Designing a nanobody against a FeoA-like domain

The surface this nanobody covers is a largely nonpolar stretch of strands and loops, with a few charged side chains and the edge of a helix alongside. It belongs to a ferrous iron transporter FeoA-like domain-containing protein from an unclassified Chloroflexota bacterium. All structures here are computed, and so is every judgment that a mutation strengthens, weakens or preserves binding; nothing is measured.

The target sequence is: MRKSESPTQECALADLPAGVPARVVAIDEERLLVLAAHGIRPGVVVSVEDDAPFGGPRIIRLGPARLAIARVVAAAIRVRPEPAADAARTR

The starting nanobody is: EVQLVESGGGLVQPGGSLRLSCAASGSISGVIFMAWYRQAPGKGRELVAGILSDGSTLYADSVKGRFTISRDNAKNTLYLQMNSLRPEDTAVYYCAFLIFPEGEGRPKVYWGQGTLVTVSS

A model of the two together, with the target as the first chain:
């Protein structure tokens, strides 16, 4: 029961619902350095704010920054959604 | 605000090449995505190529290996080099910049007026 109500399981950033804070847990080795240069690395909190039009990239929020991330790259980023109480504590 | 002006479209034979340019006026300091879209007669608009926040590029499958997107940061100009053109590339090509204005949580998409590319014998 209730697994549909609590999205605390790991998922790809590509599948993260808009407005849900999530902590990055893993990134493919080949992308790690490039994404870290933009602040995306294990342990940081992200959320999805929107998608660019006509099947474009995901627009994510990382602290004060906004980034456009290709959907194929977002599929290679593992995140763990955080409940609202836990997200407030780690922000 | 930001204004985008495309140029470089025209009539070209199959197998030919064109280079599209998109000059941005105004401040683009908040830009997070720059792209070329196209709209063929009777079809919806589709993403052709884009430059992402990390500087990487993406392409529609139908244009991979034939089209190259690039930018010149000093001139606020986005380019699309189109090689090996085919009749199915015939479309109005639109430049788009996705910009986060300060003080709001929503991105804003700026579009140019489009430049027509016709590939025909």
């Amino acid at each position: 029961m209730r697994k549909s109500e609590s999205p605390t399981q790991e998922c790809a950033l590509a599948d993260l619902p808009a407005g849900v804070p999530a902590r990055v847990v893993a990134i493919d080795e080949e992308r790690l350095l490039v994404l870290a240069a933009h602040g995306i690395r294990p342990g940081v909190v992200v959320s999805v704010e929107d998608d660019a039009p006509f099947g474009g990239p995901r627009i994510i929020r990382l602290g004060p920054a906004r980034l456009a991330i290709a959907r194929v790259v977002a599929a290679a980023i593992r995140v763990r959604p955080e409940p609202a109480a836990d997200a407030a504590r780690t922000r | 605000e930001v204004q985008l002006v495309e140029s470089g479209g025209g009539l070209v034979q199959p197998g030919g090449s064109l280079r599209l340019s998109c000059a941005a006026s105004g401040s683009i300091s908040g830009v997070i995505f720059m792209a070329w879209y196209r709209q063929a007669p009777g079809k919806g608009r589709e993403l052709v190529a884009g430059i992402l926040s990390d500087g990487s590029t993406l392409y529609a499958d139908s244009v991979k290996g034939r089209f190259t997107i690039s930018r010149d940061n000093a001139k606020n100009t986005l380019y699309l080099q189109m090689n090996s053109l085919r009749p199915e590339d015939t479309a109005v090509y639109y430049c788009a910049f996705l910009i986060f204005p300060e003080g709001e949580g929503r991105p804003k998409v700026y579009w140019g007026q489009g430049t027509l590319v016709t590939v025909s014998s």

Numbering runs sequentially along each chain and follows no antibody scheme. The binder's three variable loops, CDR1 to CDR3, all meet the target, while its framework residues Y37, R45 and W111 gather around the target's P53 and F54 loop. Each mutant is made from the working design, the best one so far, and compared with it.

In the G105->L mutant, predicted recognition of the target is about equal to that of the working design. This CDR3 glycine only grazes the target's E49 and R66, and leucine does the same. A nonpolar side chain probably has little to gain near these charged residues, and G105 stays.

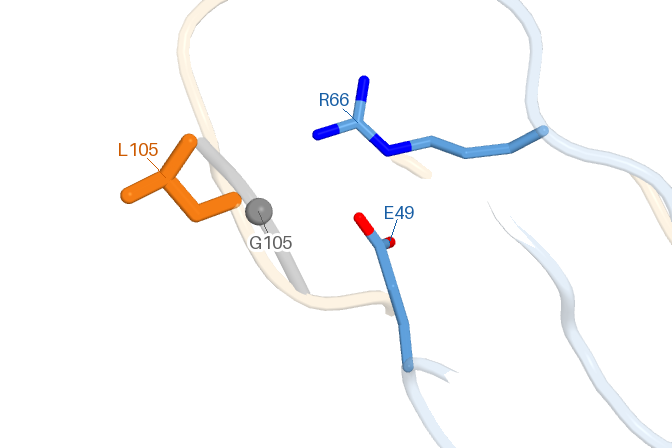
G105->L near the target's E49 and R66, with the old side chain in gray, the new one in orange and target residues in blue. In every panel, a dashed line is a polar contact in that particular model; the text follows the consensus of the predictions, so the two can differ.

Introduce L58->V in CDR2 and what you get is no real shift in predicted binding. Leucine and the shorter valine both just brush the target's A70, so trimming the side chain seems to cost little. The working design keeps L58.

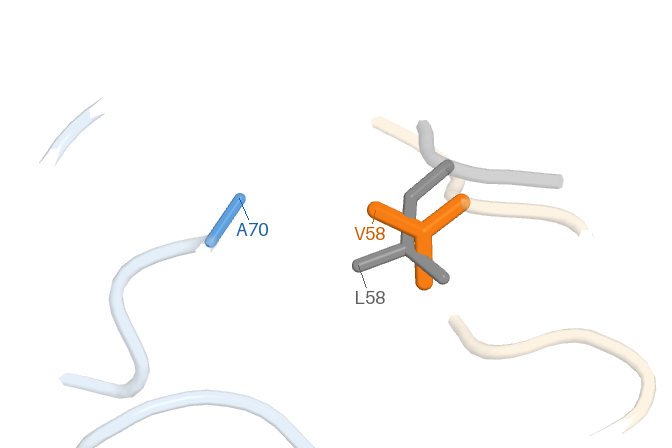
L58->V beside the target's A70.

Relative to the working design, L98->H makes the modelled interaction weaker. The CDR3 leucine rests against the target's I59, a natural pairing of two aliphatic side chains. The mutant cannot be placed on the target with confidence, so its contacts are unknown, but a polar imidazole is plausibly a poorer partner for isoleucine. L98 stays.

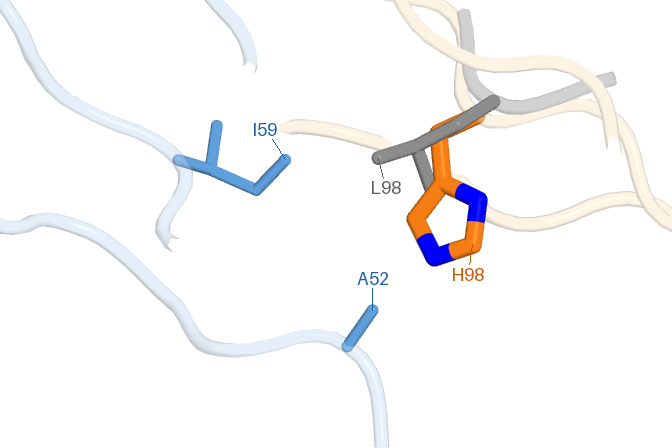
L98->H with the target's A52 and I59.

F33->G, in CDR1, is predicted to be highly detrimental to binding and is dropped. The phenylalanine lies against the target's A52, P57 and A68, small nonpolar residues that a broad ring can cover together. No reliable pose emerges for the mutant, but removing the side chain would presumably leave that patch bare.

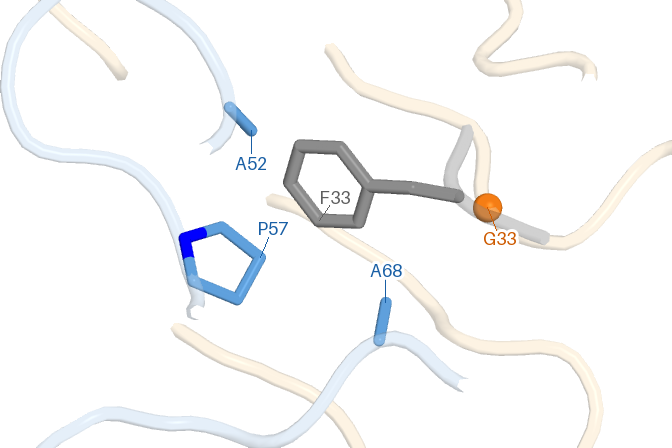
F33->G laid onto the earlier design's pose, with the target's A52, P57 and A68.

Predicted affinity for the F33->P mutant goes down sharply, and again its placement is uncertain. Proline is nonpolar, but its ring folds back onto its own backbone. It probably cannot span the target's A52, P57 and A68 as phenylalanine does, and it may distort the binder's backbone too.

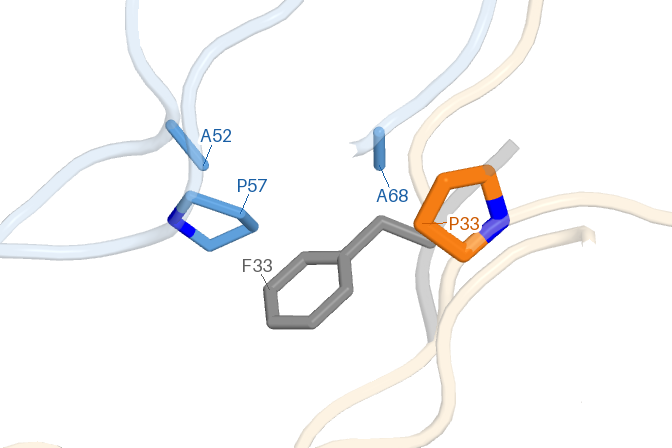
F33->P superposed on the earlier design's pose, beside the target's A52, P57 and A68.

In the S53->R mutant, modelled recognition is poorer than in the working design. This CDR2 serine sits against the target's L67 and hydrogen bonds to the backbone of A68, whereas arginine holds no stable contact. A short hydroxyl side chain seems to suit such a close approach to a strand, and S53 is retained.

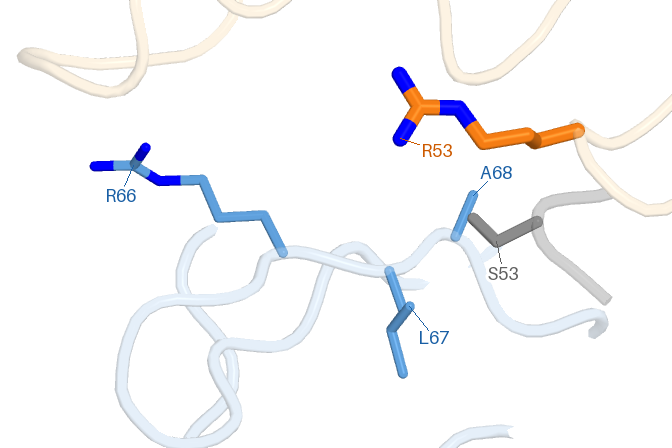
S53->R near the target's R66, L67 and A68.

Introduce F33->K and the result is a steep decline in predicted binding, with no trustworthy pose. Lysine is long, but it is also narrow, flexible and charged. The target's A52, P57 and A68, which the phenylalanine covers, offer no opposite charge, and that may add to the cost of losing the ring.

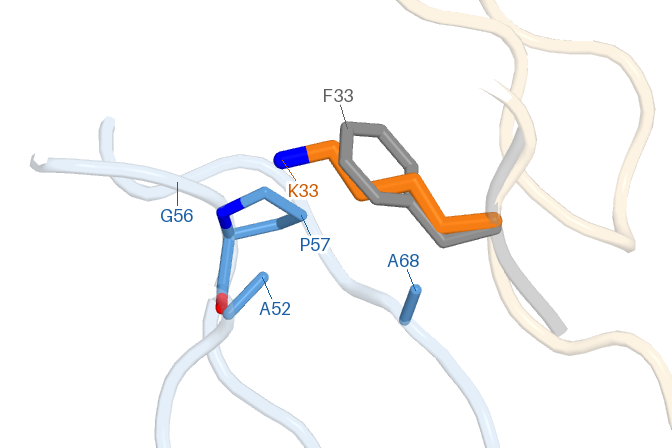
F33->K laid onto the earlier design's pose, with the target's A52, G56, P57 and A68.

F33->I makes the computed interaction much weaker than that of the working design, and this mutant also lacks a dependable pose. Isoleucine is strongly hydrophobic, so covering the target's A52, P57 and A68 appears to take more than nonpolar character. A short, branched side chain cannot reproduce a flat aromatic face. F33 stays.

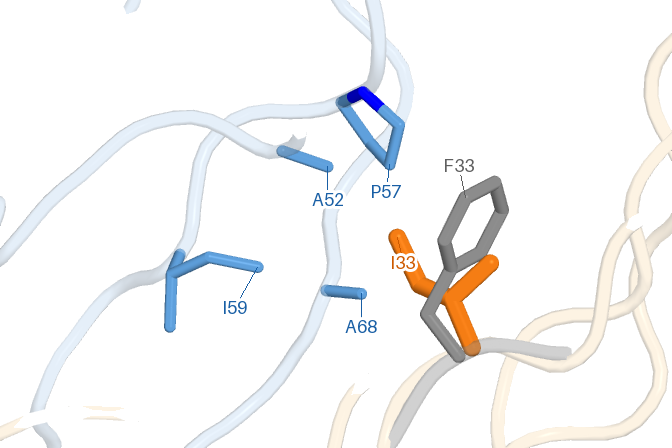
F33->I superposed on the earlier design's pose, with the target's A52, P57, I59 and A68.

L52->Y, in CDR2, is predicted to be very damaging to binding and is set aside. The leucine nestles against the target's P57, A68 and A70. Where tyrosine would sit is unresolved, though its larger, rigid ring may simply exceed the available room.

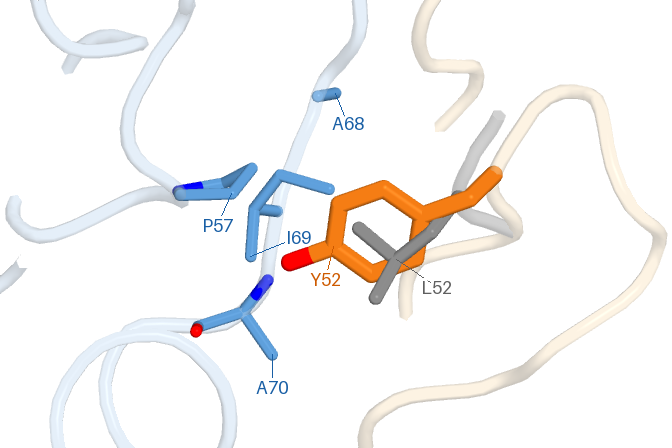
L52->Y laid onto the earlier design's pose, with the target's P57, A68, I69 and A70.

Predicted affinity for the L52->R mutant falls a long way, and the complex cannot be modelled with confidence. Arginine would bring both extra length and a charge to the nonpolar surface of the target's P57, A68 and A70. Either could explain the loss, and L52 remains.

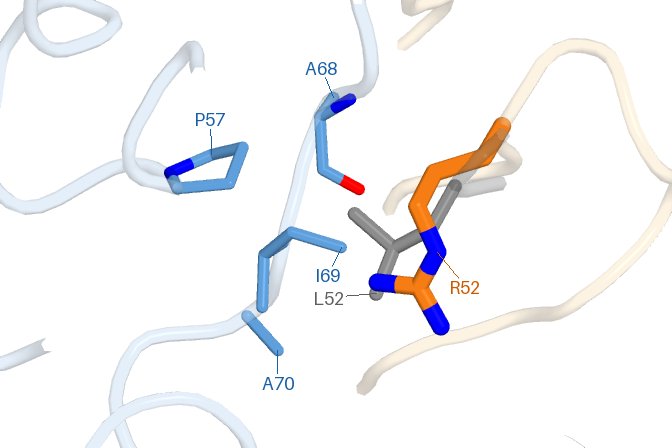
L52->R with the target's P57, A68, I69 and A70.

In the F100->Y mutant, predicted recognition is improved over the working design. The CDR3 phenylalanine lies against the target's I59 and R66. Tyrosine preserves both contacts and adds a hydrogen bond to the target's E49. The gain probably comes from its hydroxyl finding a polar partner while the ring continues to pack. Y100 becomes part of the working design.

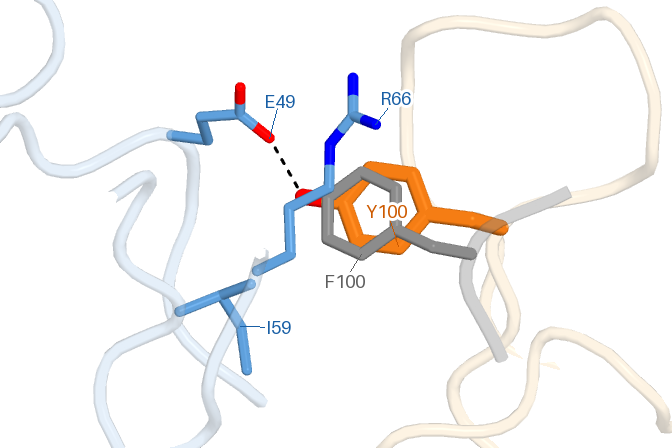
F100->Y with the target's E49, I59 and R66.

Introduce L58->F into this design and predicted binding declines steeply. Leucine only skims the target's A70, while phenylalanine presses against P57. That new contact does not itself explain the loss. Since the smaller valine is tolerated, the ring may crowd the binder's F33 and L52, which already use the same proline. The mutation is discarded.

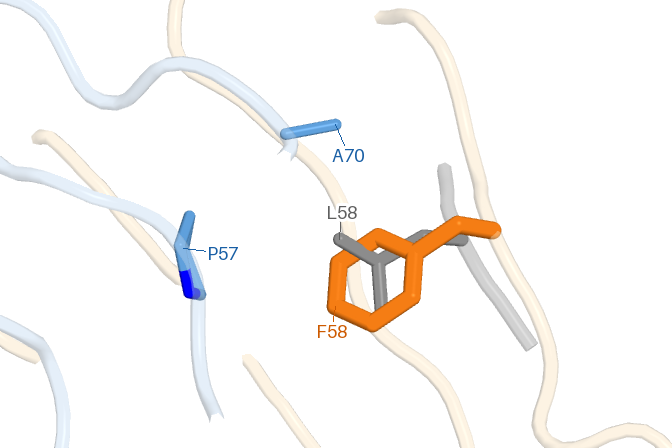
L58->F near the target's P57 and A70.

L52->R, now tested alongside Y100, makes the modelled interaction far weaker. This time there is a pose to inspect. Of leucine's target partners, P57, A68 and A70, arginine retains only A68. The binder's S53 also loses its hydrogen bond to the A68 backbone, and its D54 loses touch with the target's H38. One ill-fitting side chain appears to unseat its CDR2 neighbours, so L52 is kept.

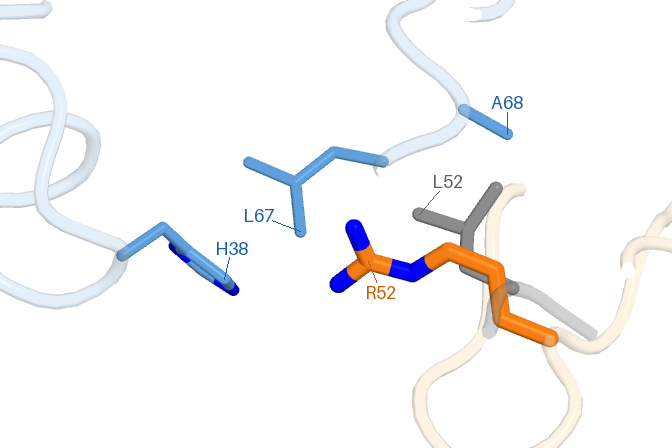
L52->R with the old binder laid onto the new pose, showing the target's H38, L67 and A68.

F33->Y is likely, by prediction, to be detrimental to binding, though less severely than the earlier replacements here. In the current working design F33 contacts the target's A52 and P57. Tyrosine keeps both, but the binder's P107 in CDR3 loses its contact with the target's D50. Retaining a ring probably limits the damage. Unlike the hydroxyl at position 100, this one gains no hydrogen bond to the target, and it is not adopted.

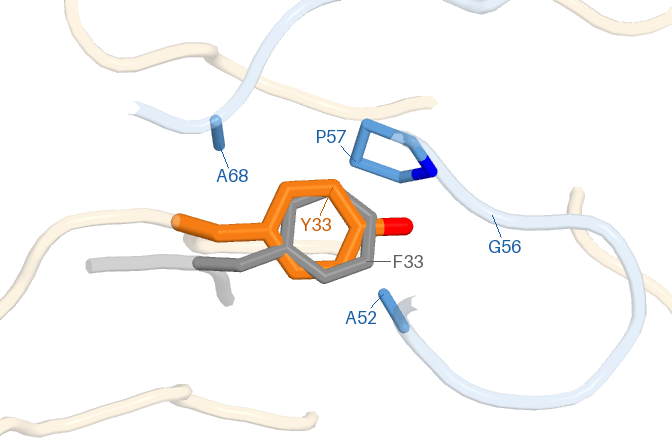
F33->Y with the target's A52, G56, P57 and A68.

Predicted affinity for the F33->M mutant drops sharply. Methionine still reaches the target's A52 and P57. Elsewhere on the binder, I32 gains a contact with the target's R66 and L52 loses one with A68. These shifts hardly account for so large a fall, but the result fits a need for a flat, rigid ring. F33 stays.

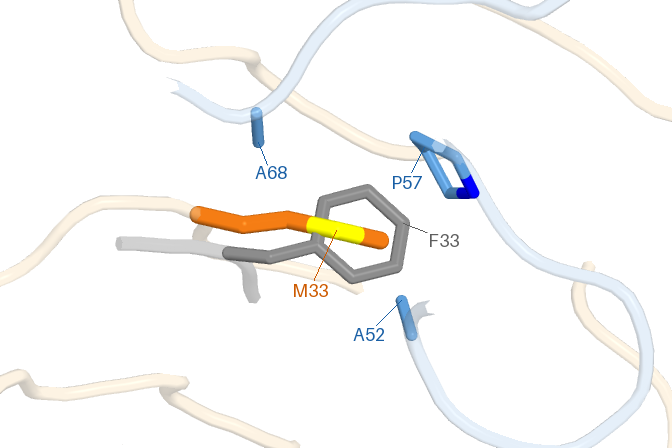
F33->M with the target's A52, P57 and A68.

In the L52->F mutant, computed recognition is much poorer than in the working design. Phenylalanine keeps the target's P57, A68 and A70 and adds I69, and the binder's P107 picks up the target's I59. However, the binder's S53 loses its hydrogen bond to the A68 backbone, as it does with arginine at 52. Extra bulk seems to disturb the seating of CDR2 even while adding contacts, and the mutation is rejected.

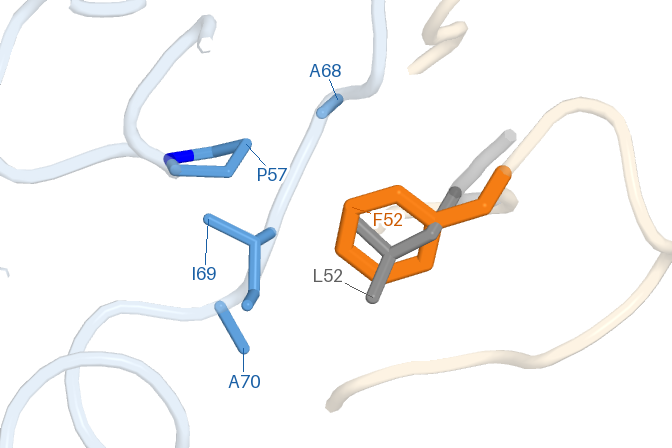
L52->F with the target's P57, A68, I69 and A70.

Introduce S53->I and what you get is a large decline in predicted binding. Isoleucine might seem a good partner for the target's L67, yet it forms no lasting contact, and the hydrogen bond to the A68 backbone is gone. Like arginine, it is bulkier than serine and has no hydroxyl, so size, bonding or both may matter. S53 stays.

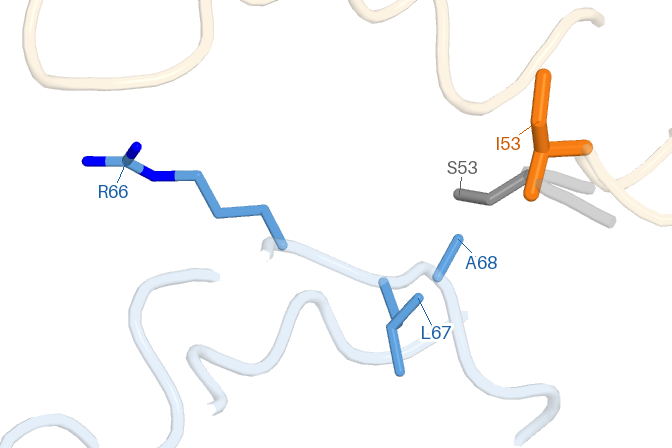
S53->I near the target's R66, L67 and A68.

Relative to the working design, D54->Q makes the predicted interaction far stronger. This CDR2 aspartate touches the target's H38 on the helix, and glutamine reaches both H38 and L67. The binder's I32 also gains contacts with the target's R66 and L67, and its L58 settles against A70. A longer, uncharged side chain plausibly lies more comfortably beside leucine and lets the loops seat better. Q54 is carried forward.

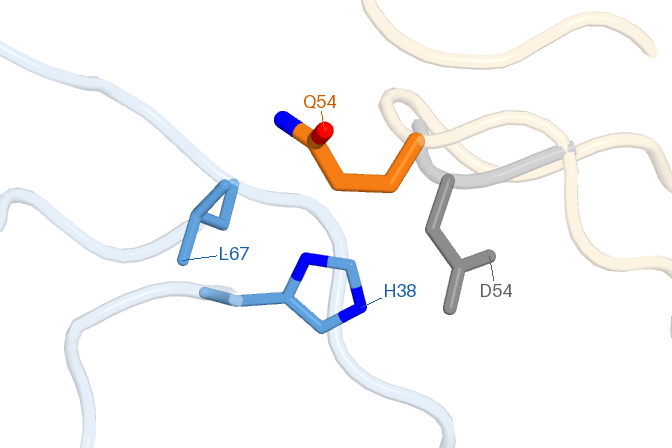
D54->Q with the target's H38 and L67.

The best design overall carries F100->Y and D54->Q. Its interface is modelled with confidence, and its predicted binding is far better than that of the starting nanobody.

Its sequence is: EVQLVESGGGLVQPGGSLRLSCAASGSISGVIFMAWYRQAPGKGRELVAGILSQGSTLYADSVKGRFTISRDNAKNTLYLQMNSLRPEDTAVYYCAFLIYPEGEGRPKVYWGQGTLVTVSS

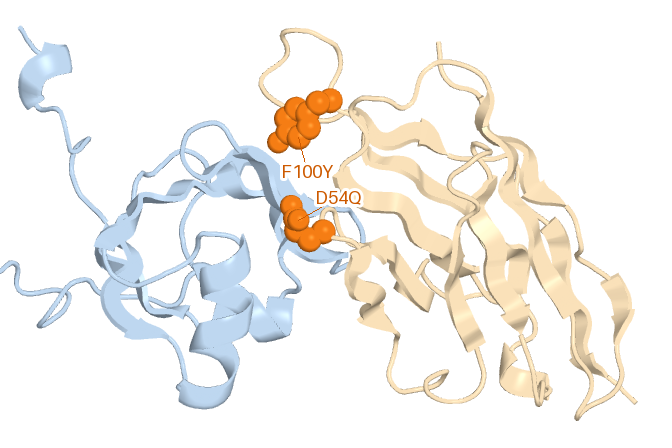
The whole final complex, with the target in pale blue, the binder in pale orange and the side chains that differ from the start as orange spheres.

On the target's nonpolar patch, the predictions favor a close match of shape. They prefer phenylalanine at binder position 33 over the target's A52 and P57, leucine at 52 against P57 and A68, and leucine rather than histidine at 98 beside I59. At 53 they favor serine, hydrogen bonded to the target's A68 backbone. The framework contacts with the target's P53 and F54 persist, although no mutant tests them.

The predicted gains come where nonpolar surface meets polar residues. Binder position 100 benefits from a tyrosine that packs against the target's I59 and R66 while bonding to E49, and position 54 from a neutral glutamine that spans H38 and L67. Position 105 tolerates leucine and position 58 valine, without benefit. The predictions advise against replacing F33, even with tyrosine, and against bulkier side chains at 52, 53 or 58, even where they touch more of the target.